Scientist: The target is D-arabinono-1,4-lactone oxidase from Thermoactinomyces daqus.

Target sequence: MGPNTPRRAGSAPNPWLALKVASYRPSLVPTINQYIQKKFFNKPISRVVPSPDGFRQTILIKQHVLEYALPLSKTASALLGLKQLIEDKGYNVHHPVDVRFSGADEPWLSPAHGRKTCYIGVIMYRPFGKDIPYEDYFRDVDVLFYKLGGRPHWGKIHYRDASDLRSVYPYWNDFLKLRDQLDPNGVFLNDYLQLVLGVGR

Starting minibinder: MTEEEKEAIVQAFAQLFLDDKTTEERLEAASKIEFFSDEDILEFMKEVVERTGGEYEVSDENIIVFLANPKSNFFIRFIYDFNQ

Here is the predicted structure of the unmutated complex.
């Protein structure tokens, strides 16, 4: 296992969680802001990365998250654009940008509908419940990723309205027709869905 | 995709972490990078790790790669789930 040789994981699905606290002395990971960024700035000394500890994350580390599902072909443009806006604006980002890949999906409102997809998530910590300035950063990211044809994760932060979302889902109107047929009285609509779908009641 | 095209894509993307080209040059280069298959993604992740010295883990369920630029506030965690 040389410096450039990949480290092989065992069969365990989440080795990062098992190694984070028990293997590396808890005092080396006291807060996520400073210690995770330093760990990721340098070549890892260990073969593990910090993973969420459910209890400690709940108490010490809350997050704001914006995530987009982009066409797979736009992955490099999105990551380079993101790097450029962070550097040009001097944003104090302290969590890795999360990137995940998936195949195409069939449901009409799936973020991966009809295309191979790259999910890119930007995260800003709320250490000890305090907000670090994040909103200008998230708005810039929201603009960048939407312009690349991205679809925001509806359960996370985004700044798109129904007209914006309509333009990135090919079967938007078909979904609304089906929804009205199945739920004509709007029993399953809540305030958020009314906003995002652009429907009343 | 040819091996030459794969190499060019890997080199262009890895320069996010190694080079200080202008913003315009970086945007132009990135606009030419496309991933067409799962094999392209996996090979890309391996080659970026080799060129930048990042660490990765492979399991039956996923690949996770960590990349950091020590001179920037930009660092990435790639996660490729096989069970998508």
């Amino acid at each position: 296992m040389g410096p450039n040789t990949p480290r092989r994981a065992g069969s365990a699905p989440n080795p990062w969680l098992a190694l984070k606290v028990a293997s590396y002395r808890p005092s080396l990971v006291p807060t996520i802001n400073q210690y995770i960024q330093k760990k990721f700035f340098n070549k890892p000394i260990s073969r593990v990365v910090p993973s969420p500890d459910g209890f400690r994350q709940t108490i010490l580390i809350k997050q704001h998250v914006l995530e987009y599902a982009l066409p797979l072909s736009k992955t490099a443009s999105a990551l380079l654009g993101l790097k450029q806006l962070i550097e040009d604006k001097g944003y104090n980002v302290h969590h890795p940008v999360d990137v995940r890949f998936s195949g195409a999906d069939e449901p009409w409102l799936s973020p991966a509908h009809g295309r191979k997809t790259c999910y890119i998530g930007v995260i800003m910590y709320r250490p000890f419940g305090k907000d670090i300035p994040y909103e200008d950063y998230f708005r810039d990211v929201d603009v960048l990723f939407y312009k690349l044809g991205g679809r925001p994760h509806w359960g996370k932060i985004h700044y798109r309205d129904a007209s914006d979302l309509r333009s990135v889902y090919p079967y938007w109107n078909d979904f609304l027709k089906l929804r009205d047929q199945l739920d004509p009285n709007g029993v399953f609509l809540n305030d958020y869905l009314q906003l995002v779908l652009g429907v009343g009641r | 995709m040819t091996e030459e095209e794969k190499e060019a894509i890997v080199q262009a993307f890895a320069q996010l972490f190694l080079d200080d080209k202008t913003t315009e040059e970086r945007l132009e280069a990135a606009s030419k990078i496309e991933f067409f298959s799962d094999e392209d993604i996996l090979e890309f992740m391996k080659e970026v790790v080799e060129r930048t010295g990042g660490e990765y883990e492979v399991s039956d369920e996923n690949i996770i790669v960590f990349l950091a630029n020590p001179k920037s506030n930009f660092f990435i965690r790639f996660i490729y789930d096989f069970n998508q």

Colleague: All structures and binding effects here are computed estimates, untested by experiment.

Scientist: The starting binder is our template. Its F35, in helix 2, rests against the target's L72, while F66, in strand 2, has no steady contact. Would F35R with F66P make it a poorer binder?

Colleague: Yes, a poorer one is predicted, with no reliable placement on the target. Arginine puts a charge beside a leucine, and proline can disrupt a strand, so either swap could be responsible.

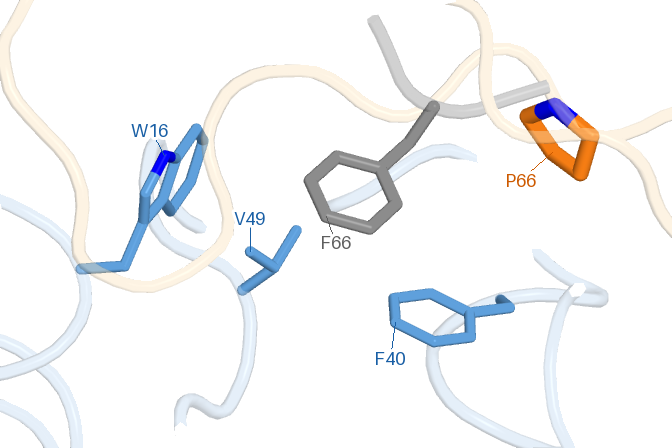
F66P near target W16, F40 and V49, with old side chains gray, new ones orange and target residues blue. Throughout, dashed lines are the polar contacts of just the one model drawn; some don't hold up in repeat predictions, and the text doesn't count them.

Scientist: Binder S72 hydrogen-bonds to target E87. In strand 3, R77 pairs its backbone with target V97 and V99 and forms a salt bridge with D98, while F78 contacts target L79, V99 and F101. Is the S72A, R77L, F78H mutant predicted to bind more strongly?

Colleague: No, it appears to bind far more weakly, and its position is uncertain. Losing a hydroxyl, a charge and a hydrophobic ring together may be too much.

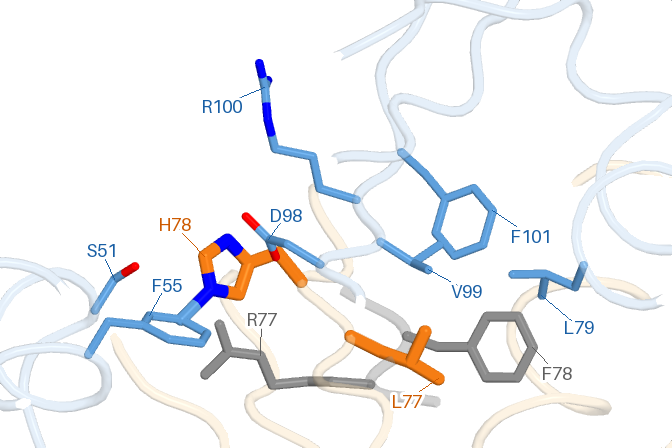
R77L and F78H with target L79, D98, V99 and F101.

Scientist: A12 and Q15, in the binder's helix 1, make no steady contact. Do A12M and Q15A strengthen or weaken binding?

Colleague: They are predicted to strengthen it greatly, and this mutant becomes the template. M12 reaches target T75 and L79, and A15 grazes L80. The binder shifts, bringing its E5 against target F101 and its A8 against L72 and F101. Methionine plausibly fills a hydrophobic gap, though the swaps' contributions can't be separated.

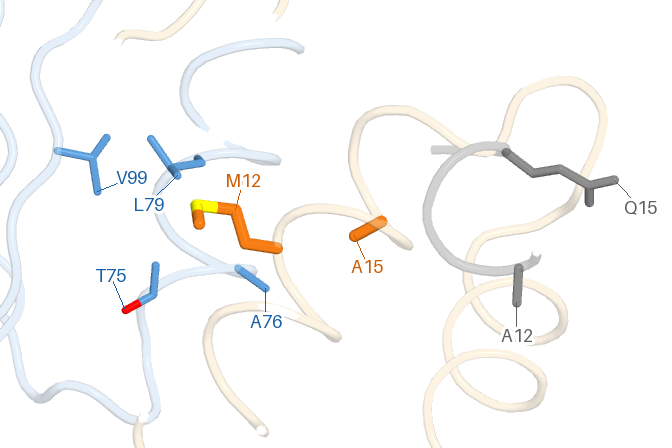
A12M and Q15A with target T75, A76, L79 and V99.

Scientist: So A8 now sits against target L72 and F101, and Q11, on the same helix, brushes target A76. Are A8R and Q11E harmful or helpful?

Colleague: Very harmful, by prediction. Neither new residue holds a contact, and the binder moves, parting E5 and I9 from target F101 and M12 from T75. Arginine may be too large and polar for alanine's hydrophobic niche.

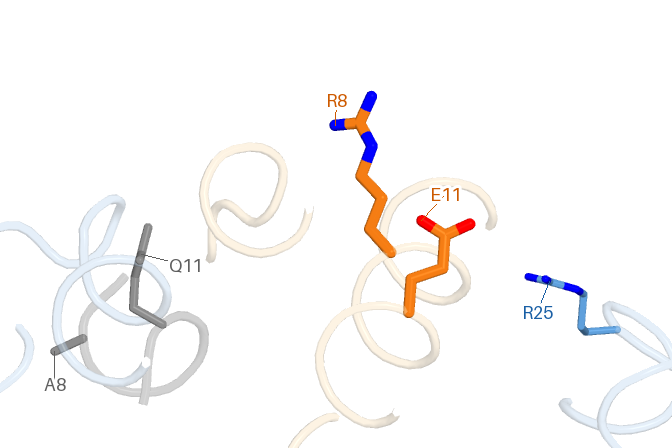
A8R and Q11E with target R25.

Scientist: Binder S31, in helix 2, has no steady partner, loop residue N73 lightly touches target Y91, N92 and V93, and F78 contacts target V99 and F101. Would S31E, N73G and F78L give a poorer binder?

Colleague: Yes, a much poorer one in the model. E31 grazes target S73, G73 loses its contacts, and L78 keeps only V99. The binder's E5 and A8 also leave target F101. Leucine may be too short to replace the ring, and glycine may loosen the loop.

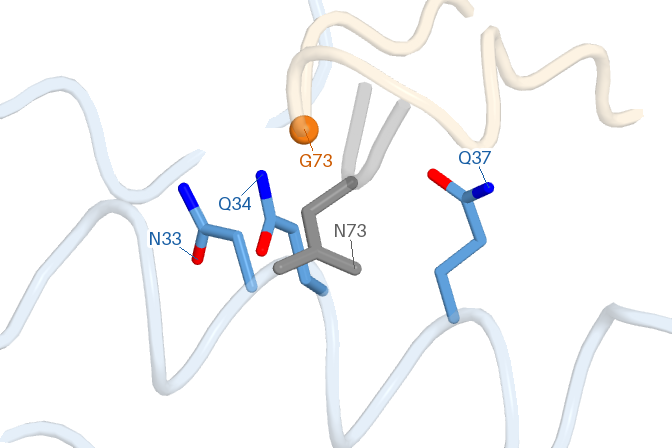
N73G with target N33, Q34 and Q37.

Scientist: I9, in helix 1, leans on target F101, and F74, in the loop, nestles against target L79, L82 and K83. Is the I9H, F74L mutant predicted to bind more strongly?

Colleague: No, far more weakly, it appears. H9 has no steady contact, and L74 touches target K83 and V97 but neither leucine. A more polar residue at 9 and a smaller one at 74 probably weaken the hydrophobic packing.

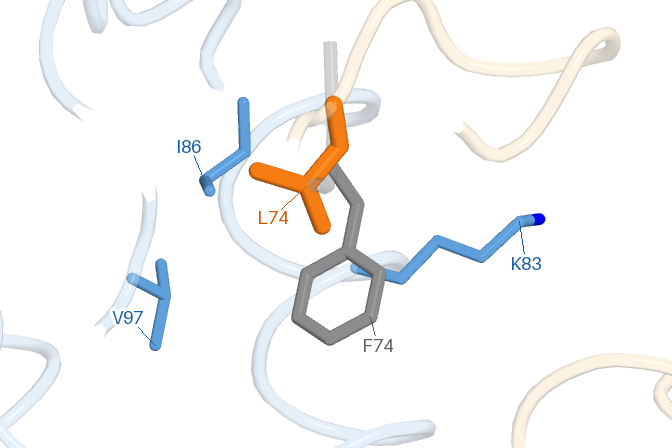
F74L with target K83, I86 and V97.

Scientist: Take E5D, Q11M and F74Q. Binder E5 lies against target F101, Q11 skims A76, and F74 fills that spot by L79 and L82. Is binding strengthened or weakened?

Colleague: It is predicted to weaken sharply, with no dependable pose. Glutamine is likely a poor partner for leucines, and aspartate has less carbon chain to lay against a ring.

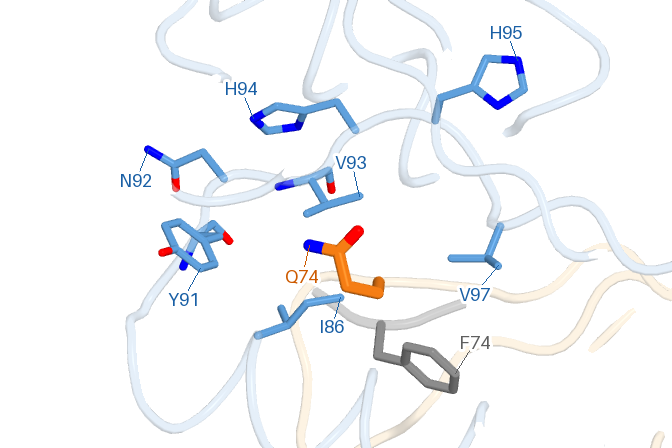
F74Q with target I86, Y91, H95 and V97.

Scientist: What about N73Q and F74N, changing both the light touch on target Y91 to V93 and the ring beside L79, L82 and K83? Harmful or helpful?

Colleague: Very harmful in the prediction, again without a trustworthy placement. A small polar amide probably can't replace that ring, although N73Q may contribute.

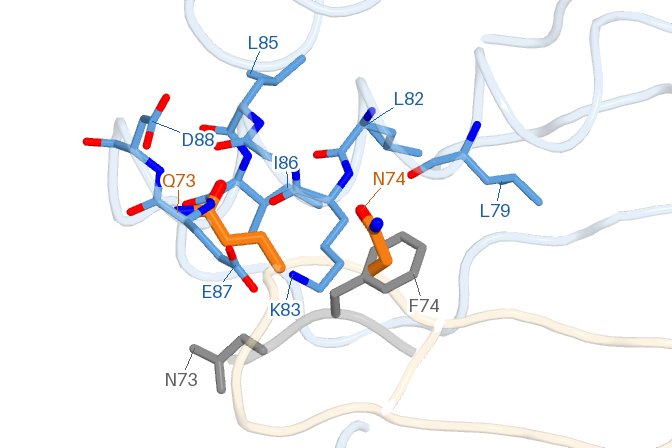
N73Q and F74N with target L79, L82, K83 and I86.

Scientist: In helix 1, A8 meets target L72 and F101, and L16 meets target L79, L80 and K83. Suppose A8Y and L16M were present. Would binding be poorer?

Colleague: Yes, much poorer, as modelled. M16 keeps the same partners, but the binder shifts and Y8 touches target L72 and S73, losing F101. That suggests position 8 has little room for bulk.

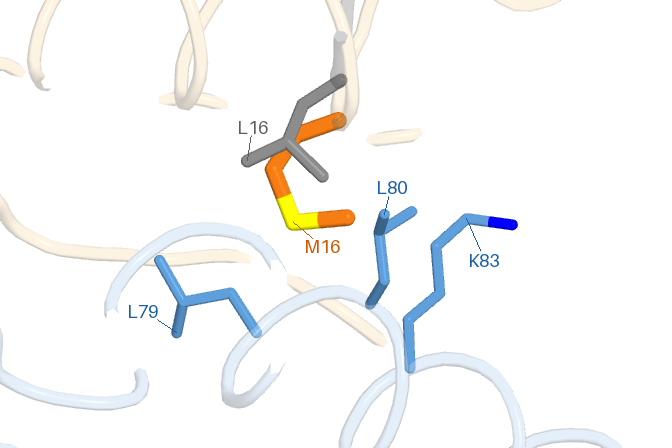
L16M with target L79, L80 and K83.

Scientist: Binder T2, near the N-terminus, just reaches target K116, F66 has no steady contact, and F78 spans target V99 and F101. Is the T2D, F66M, F78L mutant predicted to bind more strongly?

Colleague: No, it appears far weaker, even though D2 forms a salt bridge with target K116 and M66 meets P96. L78 again misses target F101, as does A8. The new contacts apparently don't make up for looser packing there.

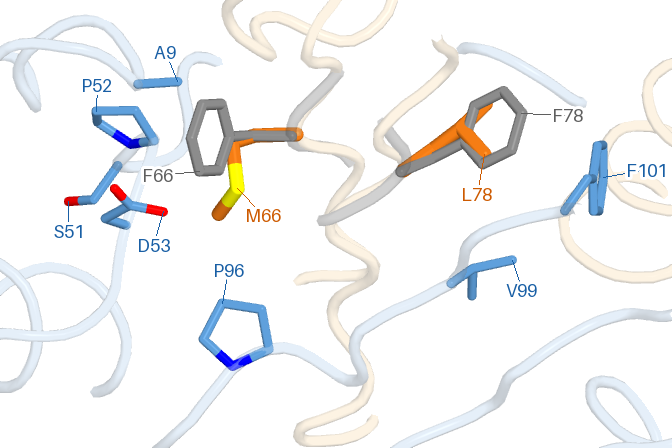
F66M and F78L with target P96, V99 and F101.

Scientist: E5 and strand 3's Y80 both touch target F101, and Q11 brushes target A76. Do E5W, Q11R and Y80L strengthen or weaken binding?

Colleague: They are predicted to weaken it greatly. W5 and L80 still touch target F101, R11 has no steady partner, and F74 trades target L79 for I86 and V97. These contacts don't readily explain so large a drop.

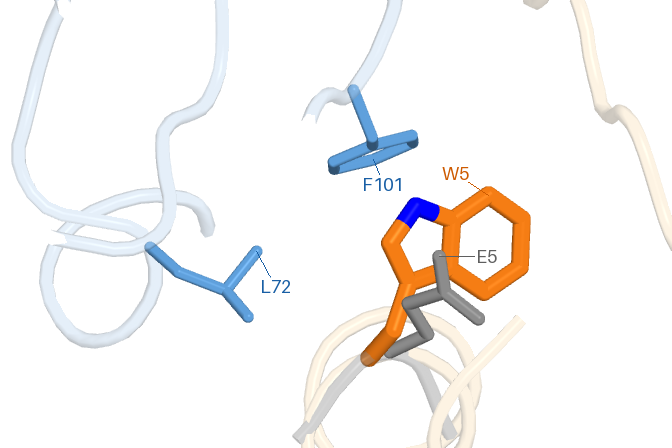
E5W with target L72 and F101.

Scientist: T2 grazes target K116, loop residue N69 rests on target K83, and R77 has its strand pairing and its salt bridge to target D98. Are T2E, N69Y and R77M harmful or helpful?

Colleague: Neither; the prediction is roughly neutral, so the template stays. E2 gains a salt bridge to target K116, and Y69 stays on K83. M77 loses the bridge but keeps the backbone bonds to target V97 and V99. The charge at 77 may be dispensable, or the other swaps may compensate.

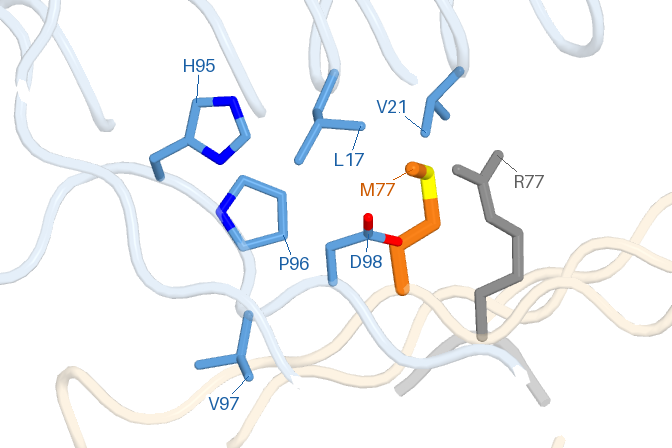
R77M with target P96, V97 and D98.

Scientist: In helix 1, E4 forms a salt bridge with target K116, and E5 lies on F101. Would E4D with E5R make a poorer binder?

Colleague: Yes, a poorer one is expected. D4 keeps the bridge and binder E7 adds another to K116, but R5 has no steady contact. A8, I9 and M12 lose target L72, F101 and T75, respectively. Extra charge pairing seemingly can't replace a well-seated helix.

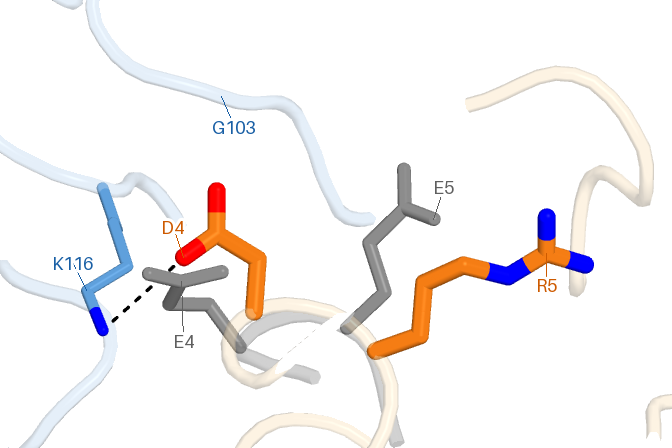
E4D and E5R with target G103 and K116.

Scientist: Q11 skims target A76, and K32, in helix 2, has no steady contact. Loop residue F75 covers target H94, H95 and P96 and bonds to V97 through the backbone. Is the Q11E, K32N, F75P mutant predicted to bind more strongly?

Colleague: Yes, it appears to, and it becomes the template. E11 still skims A76 and N32 stays free. P75 keeps target P96 and the V97 bond. As the binder shifts, its L18, K21 and A29 meet target W16, while its S72 leaves E87. Proline may stiffen the approach to strand 3, but no swap can be credited alone.

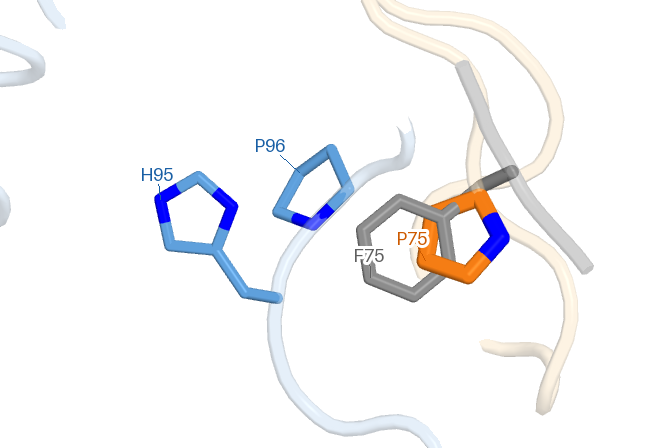
F75P with target H95 and P96.

Scientist: On this template, A8 still contacts target L72 and F101, and I79, in strand 3, bonds to target V99 through the backbone. Do A8R and I79T strengthen or weaken binding?

Colleague: They are predicted to weaken it greatly. The binder sits differently, with T79 keeping its backbone bond and R8 lacking steady contact. Crowding at position 8 is again a plausible cause.

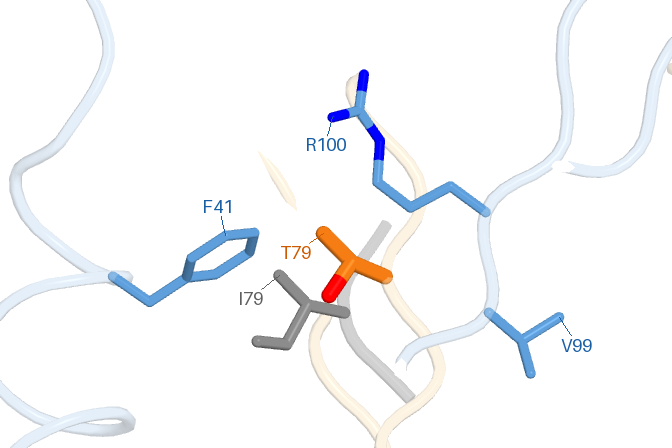
I79T with target F41, V99 and R100.

Scientist: E28, in helix 2, has no steady partner, P75 meets target P96 and V97, and I79 pairs with V99. Are E28N, P75K and I79T harmful or helpful?

Colleague: Roughly neutral in the model, despite a different pose, so the template is unchanged. N28 stays free, both backbone links persist, and K75 keeps target P96 while adding a hydrogen bond to the backbone of H94. Backbone pairing probably lets these positions accept varied side chains.

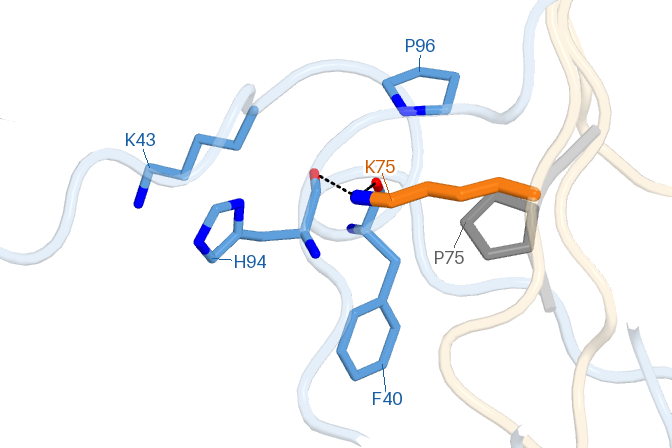
P75K with target F40, K43, H94 and P96.

Scientist: Suppose A8R and P75K were combined, replacing the alanine by target L72 and F101 and the proline by P96. A poorer binder?

Colleague: Yes, a far poorer one is predicted. In an altered pose, K75 holds target P96 and V97, but R8 has no steady partner. Since P75K and I79T are tolerated in a mutant that keeps A8, the arginine is the likeliest cause.

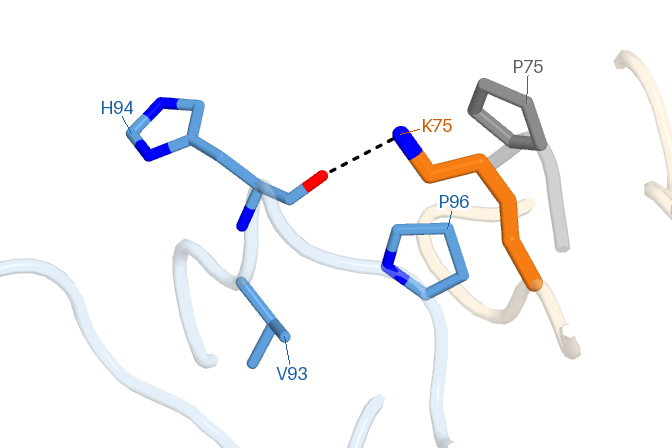
P75K with target V93, H94 and P96.

Scientist: Which design is best overall?

Colleague: The template carrying Q11E, A12M, Q15A, K32N and F75P. It is predicted to bind far better than the start, with a confidently modelled interface.

Its sequence: MTEEEKEAIVEMFAALFLDDKTTEERLEAASNIEFFSDEDILEFMKEVVERTGGEYEVSDENIIVFLANPKSNFPIRFIYDFNQ

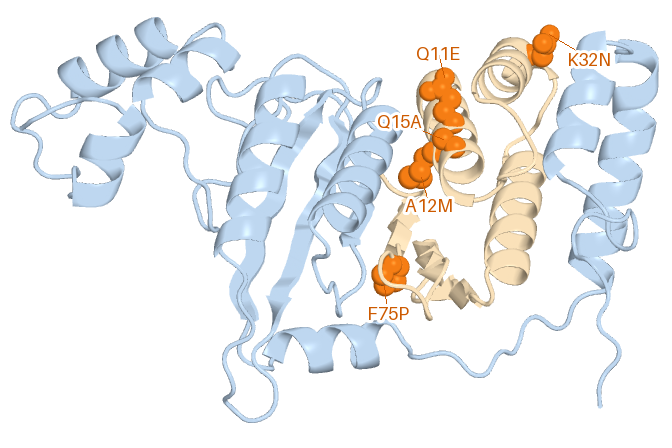
The final complex, with the target pale blue, the binder pale orange and side chains that differ from the start as orange spheres.

Scientist: What does this target want from a binder?

Colleague: The predictions favor a binder strand paired with target V97 and V99, beside a helix covering the hydrophobic surface around target L72, L79, L80 and F101. On that helix, they favor E5, a small A8, and hydrophobic I9, M12 and L16, with alanine at 15. They also favor phenylalanine at binder 74, against target L79, L82 and I86, and at 78, across V99 and F101. The best design adds contact with target W16 and keeps salt bridges to K116 and D98.

Binder positions 75, 77 and 79 seem more forgiving while their backbone bonds survive. Most swaps come in groups, so these preferences are inferences, but the predictions argue against bulk at 8, smaller or polar residues at 74 and 78, and trading hydrophobic packing for extra salt bridges.